A helical minibinder for the SocA-like Panacea domain

A tryptophan in a surface loop is the most distinctive feature of this site. Beside it lie a glutamate, a histidine and a run of helix residues rich in tyrosine, with an arginine among them. The target is the antitoxin SocA-like Panacea domain-containing protein, and the binder is a 92-residue helical minibinder.

Target sequence: MVTIYEVAKYFIKCANSRNEPLSHLKLQKLCYYAQAWHLAFYQAPMFDDEFEAWVHGPVNYKLYLDYREFGWSPIKEDTKSFQDSIFDDNGLHVLKQVWKKYGRLDAKVLEALTHSEDPWKKARMLIENDPYSPAIIEKDDMRSFYRGKLKGALN
Starting binder sequence: MSKEERKIEHADRRLGEGLPFGSDYDEVVDRLVKIAERYVKKNPELKPRIKKILKKLKSYGPLSDEEYRILAKMLVFEHRRRKRRKKRRKRR

Computed backbone of the complex, before any changes:
């Protein structure tokens, strides 16, 4: 099982290959949707790392700590040594589809999408009971919601 | 993890919502300047480091992990100050 860091490097590599800027906020949302759609397609997580429901949508705190040095500037990271073979076929399929579907959208559009979806909204309610809650977005909530979107799209 | 460290991490998450992702960066920096004025009065040994942090923020420069932690502790201080002032008003 890969970690969120390998998934992040995949998307940075995609942006580097197209000479396109990639913000930290957009990176967080791409990693979130990779997990979301892996749960929907295969009913299993791609990685165990968790997302928290921040004001700006889903965020993994450890990934935030690694990439906050860029602020809002594009991420500068060399990915020439990174190999896609670290992913199994299911994971790589999801990553390619996520990049295709979301890779051209602005970070704020992706943020707005996550704000409209139940997994983020449900996790935000945890803060009402404990203001210090990290507001973990539950994998079961993600699986149920995005699988429902997948089934709706197939009809 | 200690209760104090949980509060510092919570404040650090709120900094993340305001600084690297926020659309109102200049307003956040202005608030931090005002909080810093109160904080350095109680923590004068930190004044040179906090001045450097604020200068970096005003020029849109990156902060180190240690510098973020200092800001997080500053926000915990300010939150406590606001709660003490609110309690005093209620008792009156």
């Amino acid at each position: 099982m890969v970690t969120i860091y390998e998934v992040a490097k995949y998307f940075i590599k995609c942006a580097n290959s197209r000479n396109e800027p990639l913000s930290h906020l957009k990176l967080q949302k791409l990693c979130y949707y990779a997990q979301a759609w892996h749960l929907a397609f295969y009913q299993a997580p791609m990685f165990d790392d968790e997302f928290e429901a921040w004001v700006h949508g889903p965020v993994n705190y450890k990934l935030y700590l690694d990439y906050r040095e860029f602020g809002w500037s594009p991420i500068k990271e060399d990915t020439k040594s990174f190999q896609d073979s670290i992913f199994d076929d299911n994971g790589l399929h999801v990553l390619k589809q996520v990049w295709k579907k979301y890779g051209r959208l602005d970070a704020k559009v992706l943020e707005a999408l996550t704000h409209s979806e139940d997994p983020w909204k449900k996790a935000r309610m945890l803060i009402e009971n404990d203001p210090y809650s990290p507001a973990i977005i539950e994998k079961d909530d993600m699986r149920s919601f995005y699988r429902g979107k997948l089934k709706g799209a197939l009809n | 993890m200690s209760k104090e460290e949980r509060k510092i991490e919570h404040a650090d998450r709120r900094l993340g919502e305001g600084l690297p992702f926020g659309s109102d960066y200049d307003e956040v920096v202005d608030r931090l300047v005002k909080i810093a004025e109160r904080y350095v009065k109680k923590n004068p040994e930190l004044k040179p480091r906090i001045k450097k942090i604020l200068k970096k923020l005003k020029s849109y420069g990156p902060l180190s992990d240690e510098e973020y932690r200092i800001l997080a502790k500053m926000l915990v201080f300010e939150h406590r100050r606001r709660k003490r002032r609110k309690k005093r008003r209620k008792r009156r």

The tryptophan is target W54. In the starting model, binder R13 lies against it and forms a salt bridge with target E52. Binder E17 touches W54 and V55, and binder F21 reaches H24, L25, W54 and H56. Further along the target, R68 pairs with binder D12 and D65, and binder Y68 rests against it. Target Y132 meets binder K7 and H10, while target W72 meets binder Y25. Most of these binder residues sit on helix 1.

All structures and outcomes here are computed, not measured. They are model predictions, so experiments could show different effects on binding. Each mutant is compared with the baseline, meaning the best design so far, which at first is the starting binder.

1. This mutant carries two mutations, Y25R on helix 2 and Y68R on helix 4. Together they are predicted to destabilize the complex strongly, and the baseline stays. Before the change, Y25 lies against target W72 and Y68 against target R68. Afterwards the model places neither arginine dependably. A likely factor at position 68 is charge, since an arginine there would face another arginine. The two mutations are not tested apart, so the loss cannot be divided between them.

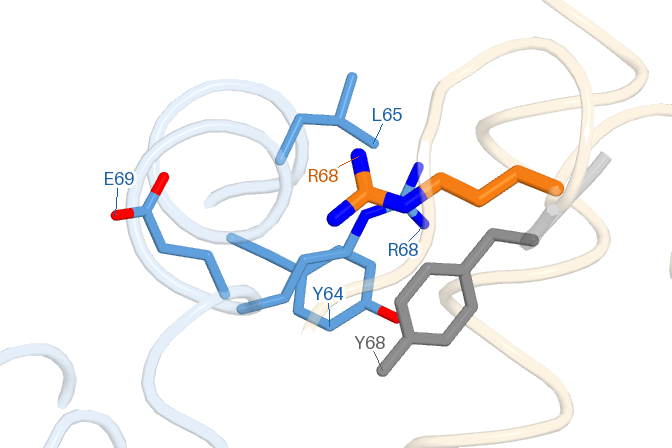
Close-up of Y68R laid onto the earlier design's pose, with the old side chain in gray, the new one in orange and target residues Y64, L65, R68 and E69 in blue. Only one of the repeated predictions is pictured each time, with dashes for its possible hydrogen bonds; some don't hold up in repeat predictions, and the text doesn't count them.

2. The mutation is E9R, on helix 1. The modelled interface deteriorates, and E9 is kept. The glutamate makes only light contact with target Y61, and the arginine has no reliable position in the model. So slight a contact does not explain the result by itself. The reversal of charge may matter, but the cause stays open.

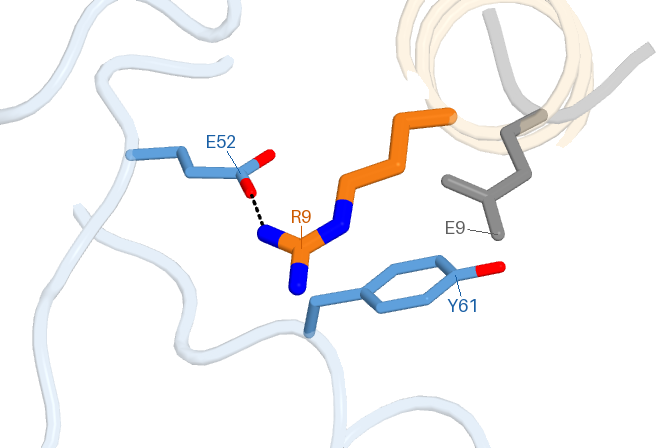
Close-up of E9R near target residues E52 and Y61.

3. Here R13Q alters the helix 1 residue beside the tryptophan. The mutant underperforms the baseline badly in silico and is dropped. R13 touches target E52, W54 and Y61 and holds a salt bridge with E52. With glutamine, the model no longer gives a trustworthy arrangement. The probable reason is that glutamine has no charge, so it cannot replace the salt bridge.

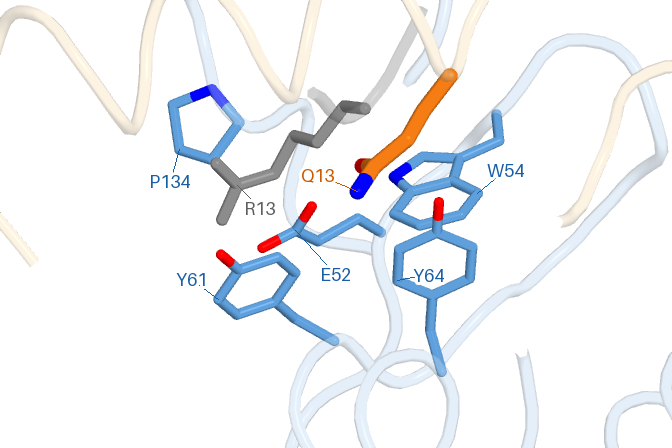
Close-up of R13Q with target residues E52, W54, Y61, Y64 and P134.

4. F21Y adds a single hydroxyl group to a helix 1 side chain. It outperforms the baseline in silico by a plain margin, so Y21 is carried forward. F21 sits among target H24, L25, W54 and H56. Y21 still touches H24, L25 and H56 and gains a hydrogen bond to H24, although contact with W54 is no longer seen. The added polar group, which lets the ring bond to H24, may account for the gain.

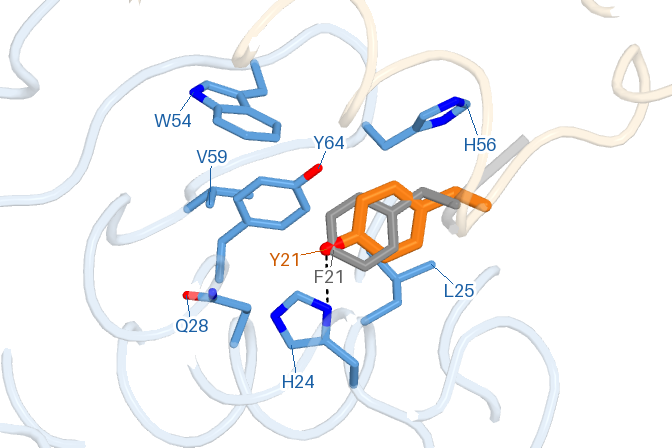
Close-up of F21Y among target residues H24, L25, Q28, W54, H56, V59 and Y64.

5. K7Q replaces a charged residue on helix 1 with a neutral one. The modelled interface neither improves nor deteriorates noticeably, and K7 remains in the baseline. The lysine only grazes target Y132 in this model, and the glutamine makes no lasting contact with the target. There was probably little interaction to lose.

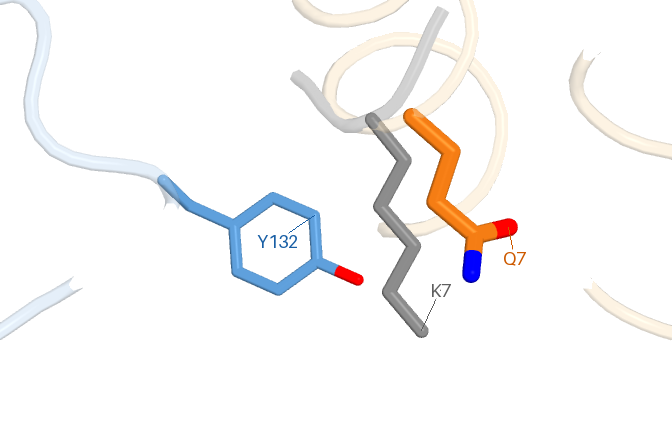
Close-up of K7Q beside target residue Y132.

6. P20V falls near the end of helix 1. This mutation is predicted to stabilize the complex by a large margin, and V20 joins Y21 in the baseline. P20 has only a marginal contact with target Y64 and G71. V20 settles against Y64 and R68, and its backbone forms a hydrogen bond to W72. Elsewhere, binder R6 gains a salt bridge with target D130, E17 touches H56 and Y21 bonds to Q28, while E17 gives up a salt bridge with R124. Valine's hydrophobic side chain appears to suit this spot.

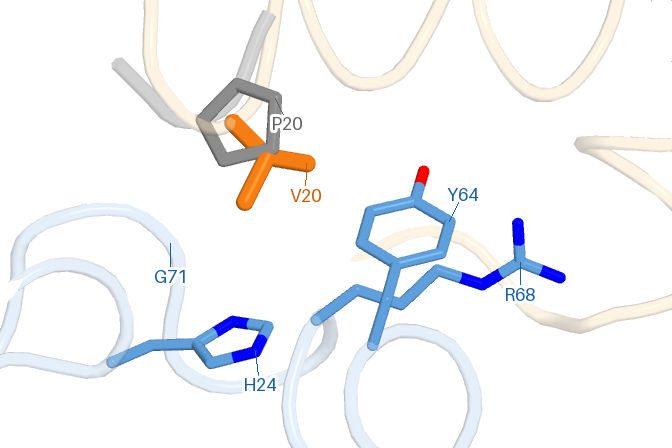
Close-up of P20V with target residues H24, Y64, R68 and G71.

7. K7Y and H10D are made together on helix 1. The pair underperforms the baseline in silico, and both original residues stay. In the baseline, K7 and H10 both touch target Y132, and the H10 side chain also bonds to the backbone of P131. Neither replacement keeps a stable contact with the target. Aspartate lacks the histidine's aromatic ring, which may contribute, but nothing here separates its effect from that of K7Y.

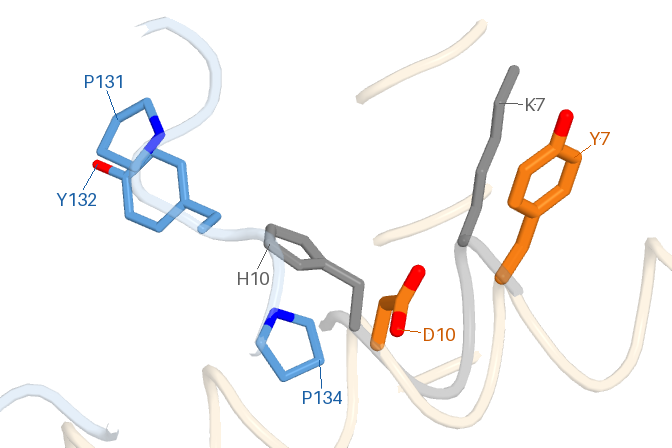
Close-up of H10D and K7Y near target residues P131, Y132 and P134.

8. D12Y puts a large aromatic residue where helix 1 has an acid. The complex is predicted to be much less stable, and D12 is retained. The aspartate bonds to target Y61 and forms a salt bridge with R68. The tyrosine lies against R68, and its backbone bonds to Y64, as does that of G16. Contacts made by K7 to Y132, E17 to H56 and V20 to Y64 disappear. Loss of the negative charge facing R68 is the likeliest explanation.

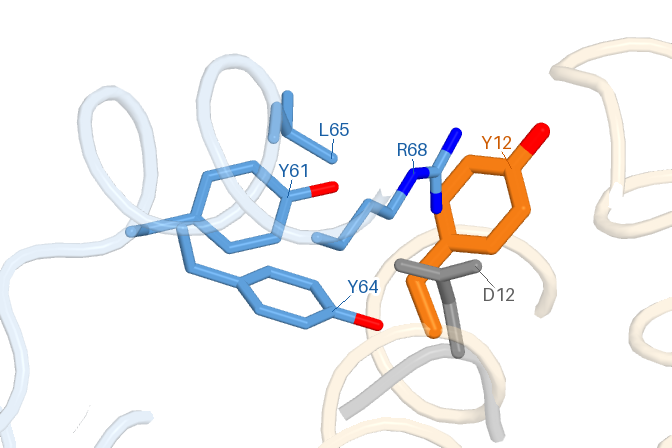
Close-up of D12Y with target residues Y61, Y64, L65 and R68.

9. E17Q on helix 1 is combined with D65L on helix 4. The modelled interface deteriorates severely, so neither mutation is kept. Q17 still touches W54 and keeps its hydrogen bonds to V55 and H56. It also reaches Y132, but its contacts with V55 and H56 side by side are gone. Binder L65 has only faint contact with target L65 and R68, where D65 had a salt bridge with R68. R14 gains a salt bridge with D130, while R6 loses its own, and K7 and H10 lose contacts near Y132. Leucine cannot answer the charge of R68, which may be part of the cause, though the two mutations are not separated.

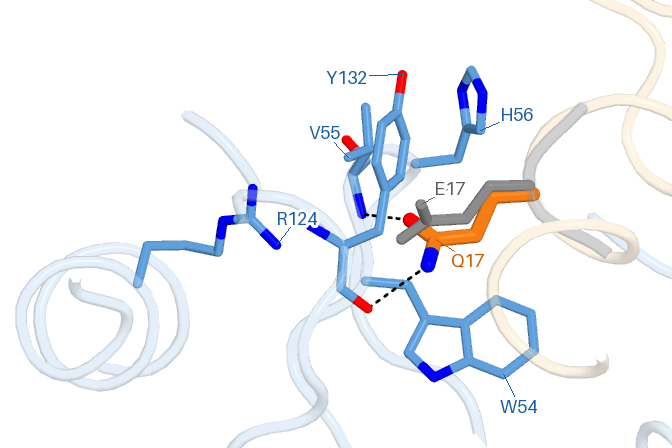
Close-up of E17Q with target residues W54, V55, H56, R124 and Y132.

10. Y68W exchanges one aromatic residue for a larger one on helix 4. Its predicted effect is negligible, and the baseline keeps Y68. Both side chains rest against target R68. The only other recorded difference is the loss of the hydrogen bond between binder Y21 and target Q28. Either aromatic ring probably serves equally well against the arginine.

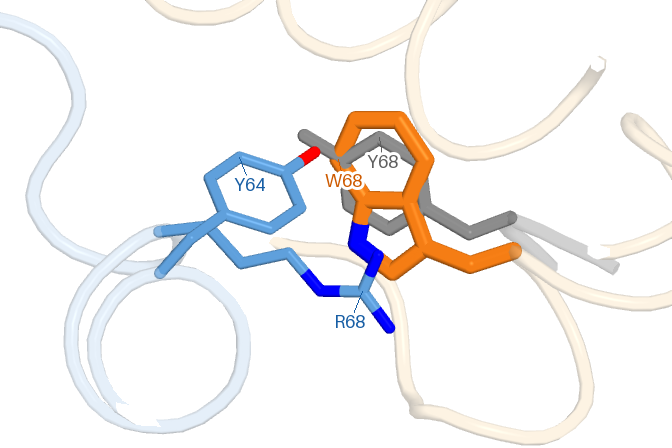
Close-up of Y68W with target residues Y64 and R68.

11. V20H revisits the end of helix 1. In silico the mutant underperforms the baseline, and V20 holds its place. H20 still touches target Y64 and R68 but loses its backbone hydrogen bond to W72, although neighbouring L19 picks one up. Y21 gains a backbone bond to H56 and loses its bond to Q28, and E17 no longer touches H56. Histidine is more polar than valine, which may make it a poorer fit here.

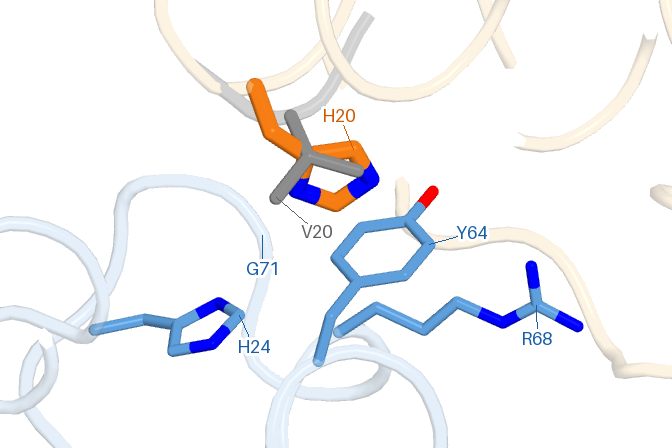
Close-up of V20H with target residues H24, Y64, R68 and G71.

12. R13Y and E17D change two helix 1 residues that both touch W54. Together they are predicted to destabilize the complex greatly, and the baseline is unchanged. R13 supplies the salt bridge with E52, and E17 bonds to V55 and H56. In the mutant, neither new residue has a position that can be relied on. Tyrosine has no positive charge to offer E52, a plausible factor, but the share due to E17D is unknown.

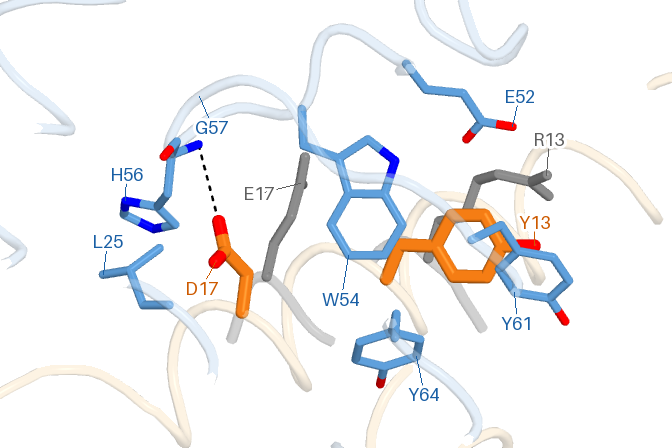
Close-up of R13Y and E17D with target residues L25, E52, W54, H56, G57, Y61 and Y64.

13. E17R reverses the charge at the same helix 1 position, this time alone. The modelled interface deteriorates drastically, and E17 stays. The glutamate touches W54, V55 and H56, its side chain bonds to the backbone of V55, and its own backbone bonds to H56. The model finds no dependable place for the arginine. The change from negative to positive charge is the most likely reason.

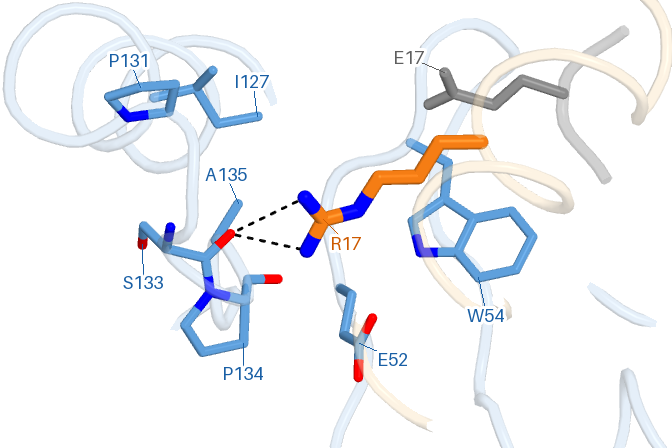
Close-up of E17R with target residues E52, W54, I127, P131, S133, P134 and A135.

14. R13K and Y21F arrive together on helix 1. The mutant outperforms the baseline in silico, clearly but not hugely, and both mutations are carried forward. K13 keeps every contact R13 had, including the salt bridge with E52. F21 stays among H24, L25, W54, H56, V59 and Y64 but gives up the hydrogen bonds to H24 and Q28. V20 now touches G71, while R6 loses its salt bridge with D130 and E17 its contact with H56. The listed contacts do not explain the gain, and neither mutation can claim it alone.

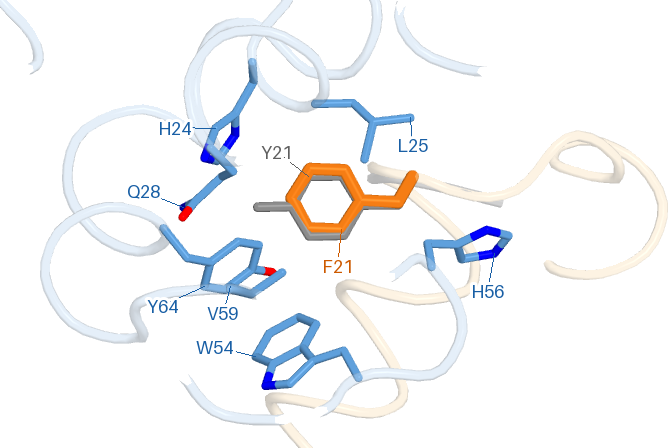
Close-up of Y21F among target residues H24, L25, Q28, W54, H56, V59 and Y64.

15. K7V puts a hydrophobic residue at the start of the helix 1 contact surface. It is predicted to weaken the complex, and K7 is kept. Both lysine and valine touch target Y132. The recorded difference lies elsewhere: binder H79, on helix 4, loses its hydrogen bond to Y132. That loss may contribute, although the contacts at position 7 itself do not explain the result.

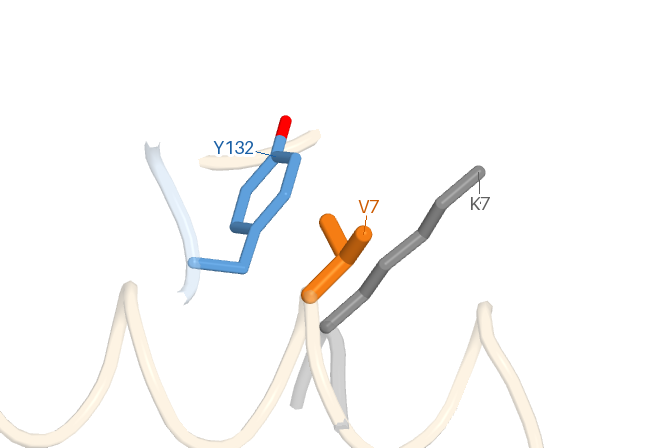
Close-up of K7V beside target residue Y132.

The best design overall is therefore the mutant with R13K and Y21F, built on P20V. It differs from the starting binder only by R13K and P20V, because position 21 has returned to phenylalanine. It is predicted to be far better than the start.

Final binder sequence: MSKEERKIEHADKRLGEGLVFGSDYDEVVDRLVKIAERYVKKNPELKPRIKKILKKLKSYGPLSDEEYRILAKMLVFEHRRRKRRKKRRKRR

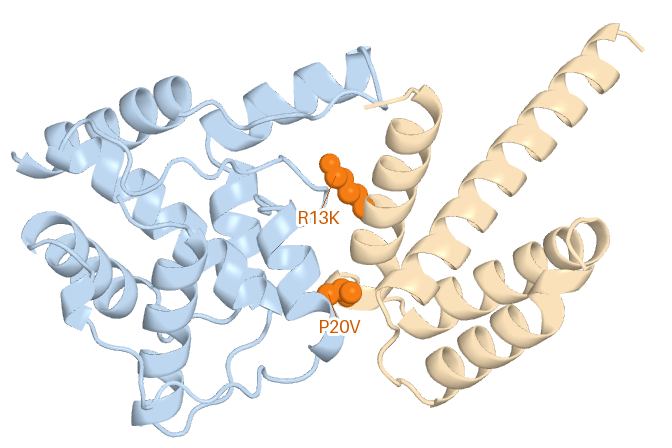
The whole final complex, with the target in pale blue, the binder in pale orange and the side chains that differ from the start as orange spheres.

What this target wants from a binder, as far as the predictions favor anything, is a helix 1 that matches its charges and fills its aromatic surface. Position 13 needs a positive charge for E52. Lysine and arginine both supply it, whereas glutamine fails alone and tyrosine fails alongside E17D. Position 12 needs an acid for R68 and Y61. Position 17 favors glutamate: arginine fails there alone, while glutamine and aspartate fail only in pairs, so the case against them is weaker.

Position 20 favors valine over both proline and histidine. Position 21 needs an aromatic ring among H24, L25, W54 and H56. Whether phenylalanine or tyrosine is better remains unsettled, because the return to phenylalanine came with R13K.

Around Y132, lysine at position 7 is a mild preference: glutamine was neutral in an earlier baseline, and valine was worse. H10 looks useful, but was changed only together with K7. At E9, a switch to arginine is best avoided.

On the other helices, position 68 accepts tyrosine or tryptophan against R68. Arginine there, Y25R and D65L all appear in losing pairs, so keeping Y25 and D65 is sensible rather than proven. The broadest caution is against placing positive charge near R68 or removing the acids that face it.